# Substitutions in a nanobody against holo-[acyl-carrier-protein] synthase

The surface covered by the nanobody (VHH) on this Eubacteriales holo-[acyl-carrier-protein] synthase was largely helical, combining hydrophobic side chains, several arginines and an adjoining loop. All structures and outcomes described here were computed, not measured.

Target sequence: MYPGVDVIEIERVEQAFKRQPKLVERLFTERECKALKGKAVQSYAARFAGKEAILKTLGSELPGLSWHDIEILTNPSGEPIVYLSSRAMAKVSVRGGSQVRVSLSHNRTQAMAFAILT

Starting nanobody: EVQLVESGGGVVQPGGSLRLSCAASGFTIEDDDMYWYRQAAGIERELIASILPLDVILYVDSVKGRFTISRDNSENTMYLQMNSLRAEDTGLYYCAKLRDNSYTIGVDASEIDYWGQGTLVTVSS

Computed backbone of the complex, before any changes:
């Protein structure tokens, strides 16, 4: 199994989204954007930290992988659920795993995520 | 007009260090994905490091732990700090960018729209 962890400053995320209004759509799928609409920037930052943490579990050779190949949504109880494309899932399988799970958190200034490939 | 100018290359002994610079003009370096490639004689350019949105940084395994990519947004300049240099690190080093930022995380050299002229790094005893 392979872990990944990431911490990101919420202010950096907020400023980046202000400079690049289309960055949100570049990083997040249509389903993710719908789920995040109207939420505070902390929620966006935590999701992005989640994507980066998941990337760390996949290894270093990522040609052709897209930000949209990794999707984090929530179930009705609020638990984060990771959906991977066939391309991303192939990298999980090469590393001997079958799934990736993630946990997200934030305080006032930082967002963080832990991911594990199992 | 987008321009990328590399500098900082030179001759260094194995185990030595160099810092490469990529001065950018015609765009804001903070907002764009940026890449370092290298090319050894007779070989295709290979991606070695990327700096992606929100400073997500990726390295290939052969340089991880030895090279550090960074940028100084006030100087509109990207850097590559190269430590513990080896003979196999000898080559031309290029900074690179796409015309439009991509949905892709890994970018093949054939997709790159803008290249600098390159700066030569020679690691020899």
């Amino acid at each position: 199994m392979y872990p990944g962890v990431d911490v990101i400053e919420i202010e950096r995320v907020e400023q980046a989204f202000k400079r690049q209004p289309k960055l949100v759509e570049r990083l997040f799928t249509e389903r993710e954007c719908k789920a995040l609409k109207g939420k505070a920037v902390q929620s966006y930052a935590a999701r992005f930290a989640g994507k980066e943490a998941i990337l760390k579990t996949l290894g270093s050779e990522l040609p052709g992988l897209s930000w949209h190949d990794i999707e984090i949504l929530t179930n009705p109880s609020g638990e984060p659920i990771v959906y991977l494309s066939s391309r991303a899932m192939a990298k999980v399988s090469v590393r001997g795993g079958s799934q990736v799970r993630v946990s997200l958190s934030h305080n006032r200034t930082q967002a963080m995520a832990f991911a594990i490939l199992t | 007009e987008v321009q990328l100018v590399e500098s900082g290359g030179g001759v260094v002994q194995p185990g030595g260090s160099l810092r490469l610079s990529c001065a950018a003009s015609g765009f804001t370096i903070e907002d764009d994905d940026m890449y370092w490639y290298r090319q050894a004689a007779g070989i295709e350019r290979e991606l070695i490091a990327s700096i992606l949105p929100l400073d997500v940084i990726l390295y290939v395994d052969s340089v991880k732990g030895r090279f550090t990519i960074s940028r100084d947004n006030s100087e509109n300049t990207m850097y590559l700090q190269m430590n513990s240099l080896r003979a196999e690190d000898t080559g031309l080093y290029y900074c690179a960018k796409l015309r439009d930022n991509s949905y892709t995380i890994g970018v093949d050299a054939s997709e790159i729209d803008y290249w600098g002229q390159g700066t030569l790094v020679t690691v020899s005893s």

Numbering is sequential along each chain, not by an antibody scheme. Each variant was made from and compared with the reference, the best design to that point.

## p.Leu52Phe/p.Leu54Phe

In the binder's CDR2, Leu52 rested against target Trp67, and Leu54 lay among target Ile8, Val13, Ala16 and Phe48. Predicted affinity with both changed to phenylalanine was severely compromised.

Phe52 kept its partner, while Phe54 lost target Ile8 and reached Arg12, Phe17, Leu23 and Leu27. Binder Pro53 separated from target Leu27. The added bulk may have displaced the loop, although neither substitution was tested alone.

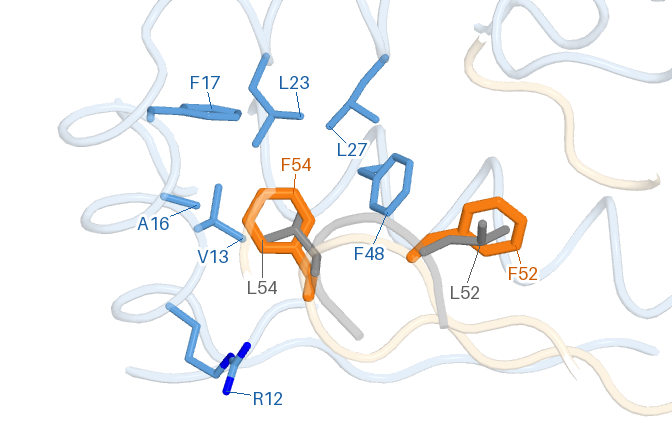
p.Leu52Phe/p.Leu54Phe, with old side chains gray, new ones orange, and target residues including Val13, Phe17 and Phe48 blue. In every panel, a dashed line is a polar contact in that particular model; the text follows the consensus of the predictions, so the two can differ.

## p.Glu30Asp

Glu30 in CDR1 lay against target Arg19 and formed a salt bridge with it. According to the prediction, the p.Glu30Asp variant bound worse than the reference.

Asp30 made no stable target contact. Aspartate keeps the charge but is one methylene shorter, suggesting that reach mattered.

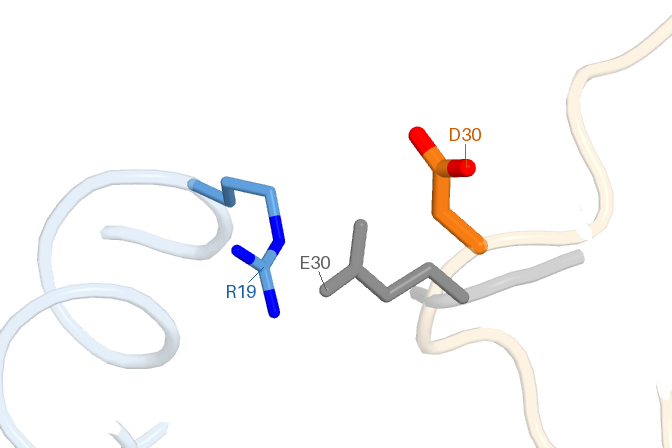
p.Glu30Asp beside target Arg19.

## p.Gly106Asn

Gly106 in CDR3 formed main-chain hydrogen bonds with target Leu62 and Gly64. In the model, p.Gly106Asn made for an essentially unchanged binder and was not retained.

Asn106 lost those bonds and only grazed target Leu62, Pro63 and Leu65, so glycine appeared dispensable.

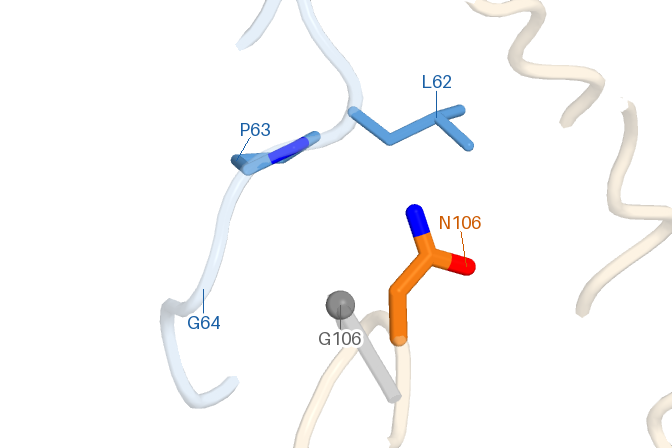
p.Gly106Asn with target Leu62, Pro63 and Gly64.

## p.Tyr103Gln/p.Ile105Asn

In CDR3, Tyr103 contacted target Arg26 and His68, with backbone hydrogen bonds to Ser66 and Trp67. Binder Ile105 nestled against target Leu55, Leu65, Ser66 and Trp67. With both substitutions, engagement was expected to be greatly impaired.

The binder could not be placed reliably. Putting polar asparagine in a hydrophobic site was a plausible cause, but its effect could not be separated from the glutamine's.

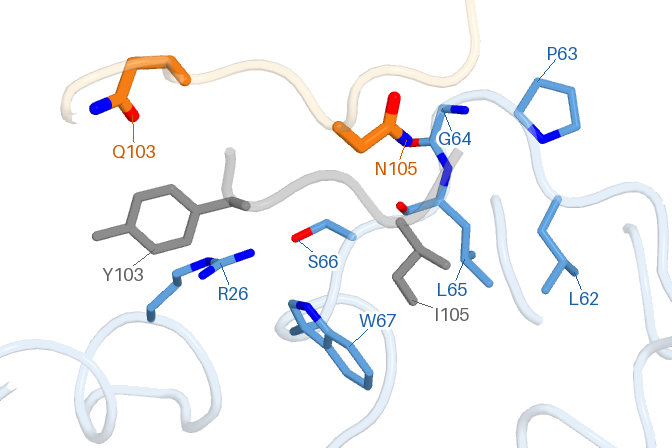
p.Tyr103Gln/p.Ile105Asn laid onto the reference pose, with target Arg26, Leu65 and Trp67.

## p.Ile105Tyr

Besides its hydrophobic contacts, binder Ile105 shared a main-chain hydrogen bond with target Leu65. The predicted result of p.Ile105Tyr was poorer binding.

Tyr105 kept these interactions and added a hydrogen bond to target Glu52, but binder Tyr103 lost its backbone bonds to target Ser66 and Trp67. The larger ring probably disturbed the seating of CDR3.

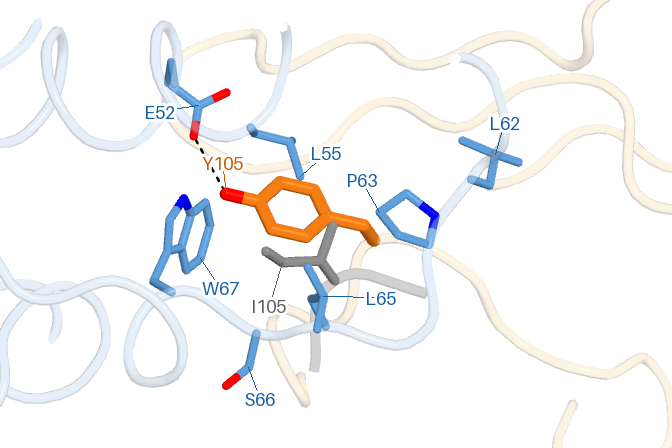
p.Ile105Tyr among target Glu52, Leu55, Leu65 and Trp67.

## p.Asp31Leu/p.Tyr103His

Asp31 in CDR1 formed a salt bridge with target Arg19 and touched Gln20, while binder Tyr103 lay against target Arg26 and His68. Computed affinity for this variant was severely compromised.

Leu31 lost the salt bridge but gained a backbone bond to target Arg26. His103 lost contact with target His68 and the main-chain bond to Trp67, and binder Pro53 left target Arg26 and Leu27. Either substitution could have been responsible.

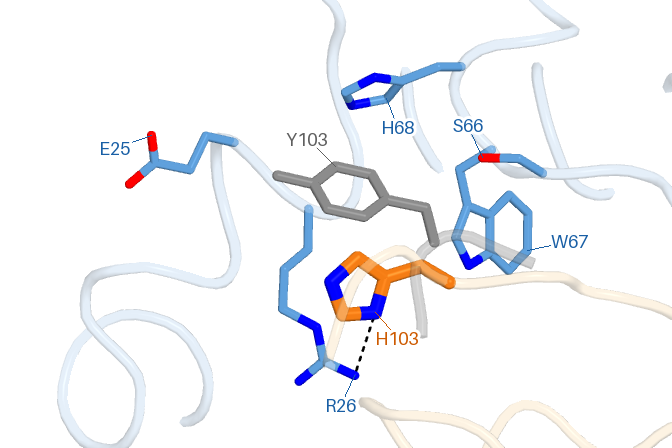
p.Tyr103His with target Arg26, Ser66, Trp67 and His68.

## p.Glu30Arg

This substitution reversed the charge of binder Glu30, a salt-bridge partner of target Arg19. According to the prediction, the variant bound better, and it became the reference.

Arg30 still lay against target Arg19 despite their like charges. Together with the aspartate result, this suggested that a side chain long enough to make contact mattered more than charge pairing, although the contacts did not explain why arginine surpassed glutamate.

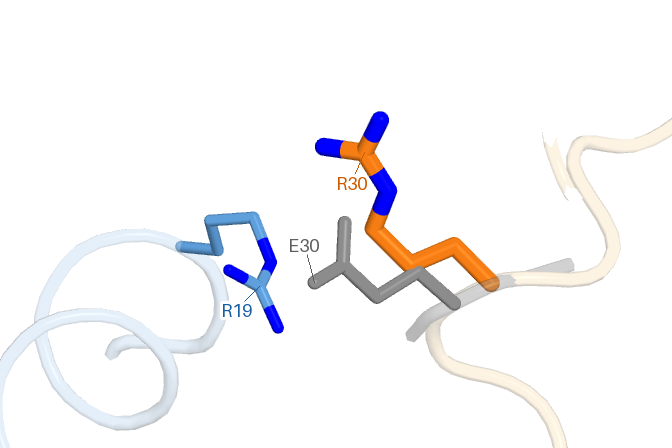
p.Glu30Arg beside target Arg19.

## p.Pro53Arg

In the new reference, Pro53 of CDR2 sat against target Leu23, Arg26, Leu27 and Trp67. In the model, p.Pro53Arg made for a worse binder.

Arg53 hydrogen-bonded to target Gln20 but lost Leu27 and Trp67 and brought positive charge near Arg26. Compact, rigid proline probably suited this largely nonpolar patch better.

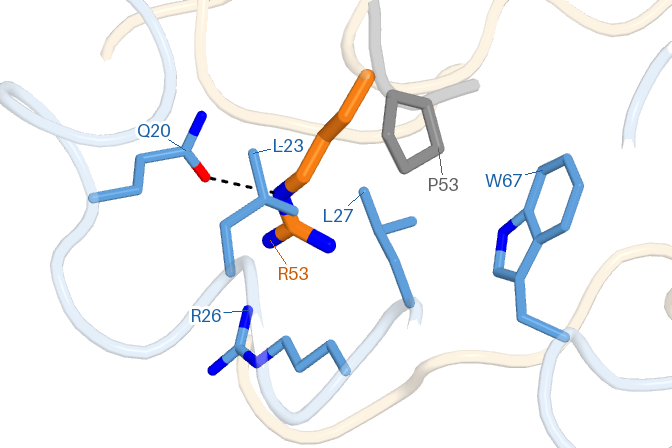
p.Pro53Arg among target Gln20, Leu23, Arg26 and Leu27.

## p.Gly106Trp

Binder Gly106 now bonded to the main chain of target Leu62, Gly64 and Leu65. With p.Gly106Trp, engagement was expected to be preserved, and the reference stayed unchanged.

Trp106 lay across target Glu61, Leu62 and Pro63. This packing may have offset the loss of glycine's hydrogen bonds.

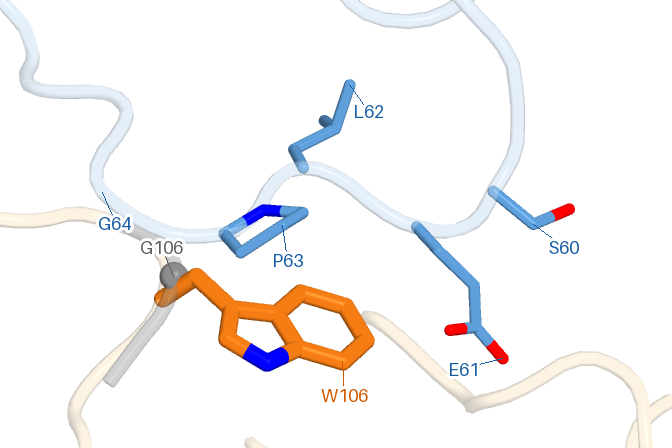
p.Gly106Trp with target Glu61, Leu62 and Pro63.

## p.Asp55Lys/p.Val56Lys

In CDR2, Asp55 formed a salt bridge with target Arg12, and Val56 touched target Phe48, Glu52 and Trp67. The predicted result of introducing both lysines was much poorer binding.

Lys55 placed a like charge beside target Arg12. Lys56 gained a salt bridge to target Glu52 but lost both aromatic partners. Repulsion, lost hydrophobic contact or both probably outweighed the new ion pair.

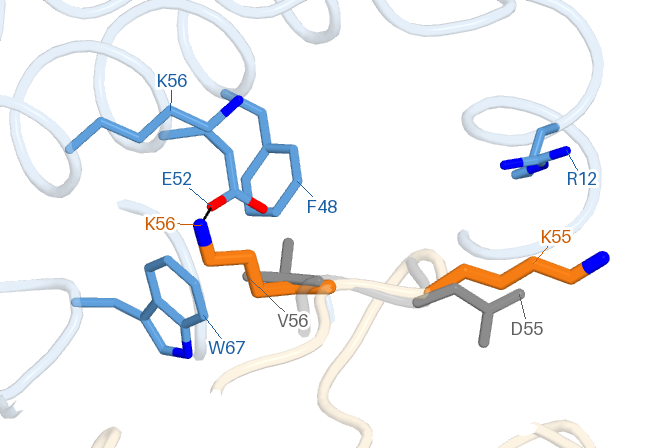
p.Asp55Lys/p.Val56Lys with target Arg12, Phe48, Glu52 and Trp67.

## p.Leu54Gln/p.Gly106Ser

Binder Leu54 occupied the site lined by target Ile8, Val13, Ala16 and Phe48, while Gly106 bonded to the target loop. Modelled affinity for this variant was severely compromised.

No dependable binding geometry emerged. Because position 106 had tolerated other residues, polar glutamine in a nonpolar site was the likelier cause, though it was not tested alone.

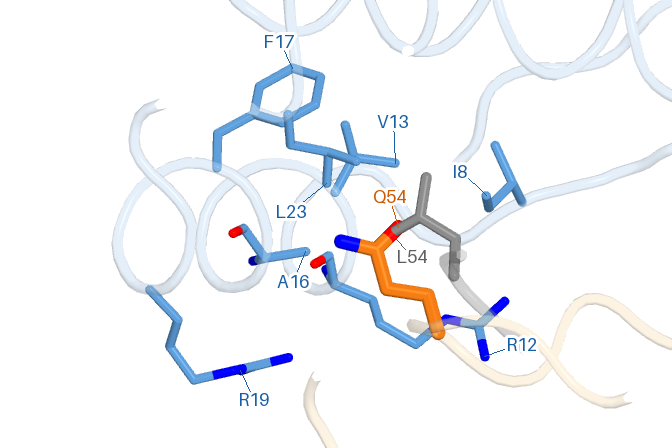
p.Leu54Gln laid onto the reference pose, with target Ile8, Val13 and Ala16.

## p.Ile105Leu

Binder Ile105, in contact with target Leu55, Leu65, Ser66 and Trp67, was exchanged for its isomer leucine. According to the prediction, this variant bound worse than the reference.

Leu105 lost target Ser66, and binder Gly106 lost its main-chain bond to target Leu65. Hydrophobicity alone seemed insufficient, with the β-branched shape of isoleucine fitting better.

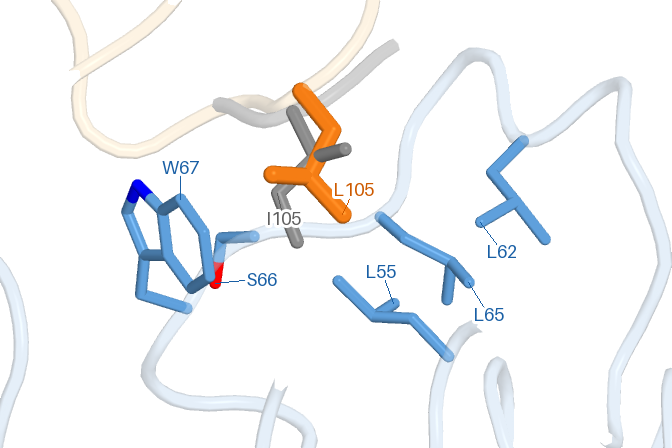
p.Ile105Leu among target Leu55, Leu65, Ser66 and Trp67.

## p.Gly106Tyr

Binder Gly106 met target Leu62, Gly64 and Leu65 through its backbone. In the model, p.Gly106Tyr made for a comparable binder and was not carried forward.

Tyr106 rested against target Glu61 and Leu62 and kept the bond to Gly64, again suggesting an even trade of hydrogen bonding for packing.

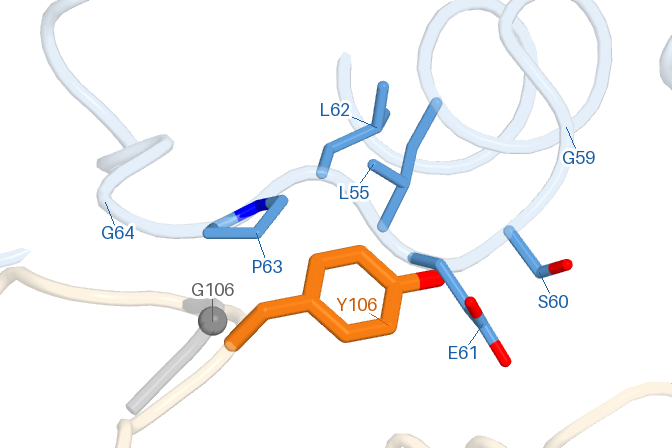
p.Gly106Tyr with target Glu61, Leu62 and Gly64.

## p.Thr104Ser/p.Gly106Trp

In CDR3, Thr104 only brushed target Leu65 and Ser66, while Gly106 bonded to the same loop. With both substitutions, engagement was expected to be enhanced, and this variant became the reference.

Ser104 lightly touched target Leu65, Ser66 and Trp67. Trp106 covered target Glu61, Leu62 and Pro63, this time keeping the main-chain bond to Leu65, although binder Tyr103 lost its bond to target Ser66. Since tryptophan alone had been neutral, the gain appeared to require serine, either by itself or by letting Trp106 settle better.

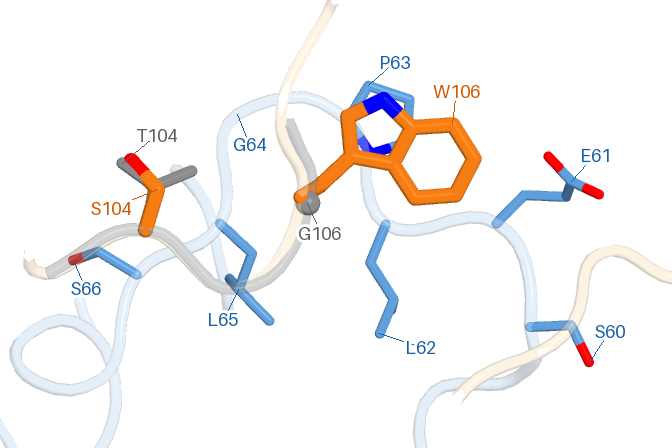
p.Thr104Ser/p.Gly106Trp along target residues Ser60 to Ser66.

## p.Asn101Pro/p.Tyr103Thr

Asn101 and Tyr103 of CDR3 both touched target Arg26, and the tyrosine also contacted target His68 and bonded to the Trp67 backbone. Overall, predicted binding was about the same with proline and threonine, and neither was retained.

Both new residues kept these contacts, and Thr103 added hydrogen bonding to target Ser66. An aromatic ring at binder position 103 thus seemed unnecessary, at least alongside Pro101.

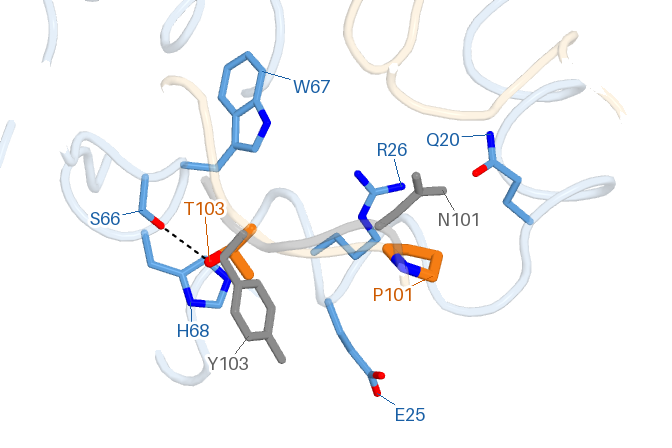
p.Asn101Pro/p.Tyr103Thr with target Arg26, Ser66, Trp67 and His68.

## Final design and target preferences

The best design carried p.Glu30Arg/p.Thr104Ser/p.Gly106Trp. It was predicted to bind far better than the starting nanobody, with a confidently modelled interface.

Final nanobody: EVQLVESGGGVVQPGGSLRLSCAASGFTIRDDDMYWYRQAAGIERELIASILPLDVILYVDSVKGRFTISRDNSENTMYLQMNSLRAEDTGLYYCAKLRDNSYSIWVDASEIDYWGQGTLVTVSS

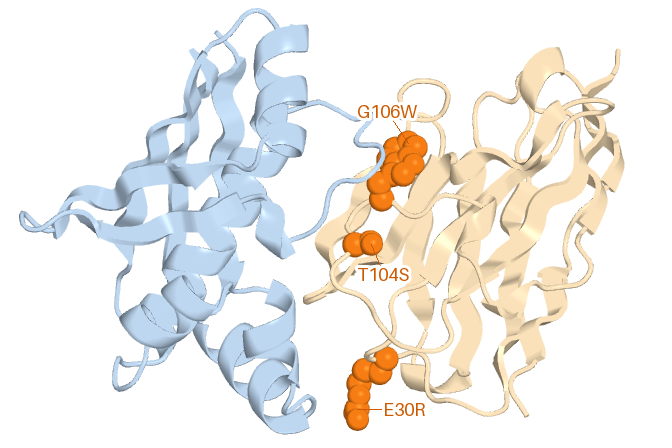
The final complex, with the target pale blue, the binder pale orange and the substituted side chains as orange spheres.

The predictions favored a closely fitted hydrophobic core: binder Pro53, Leu54 and Val56 against the target helices, and Ile105 against target Leu55, Leu65 and Trp67. Around this core, the best design kept the salt bridges from binder Asp31 and Asp33 to target Arg19 and Arg26, and the main-chain pairing of CDR3 with target Leu65 and Trp67.

Binder position 30 favored a long side chain, with arginine the best tried. Position 106 accepted small and bulky residues, and improvement came when tryptophan there accompanied Ser104. At position 103, backbone pairing appeared more important than the ring.

The predictions disfavored aspartate at binder position 30, arginine at 53, and tyrosine or even leucine at 105. The largest penalties came from paired substitutions that enlarged the CDR2 leucines, put polar or charged groups in the core, or replaced Asp31 and Tyr103 together.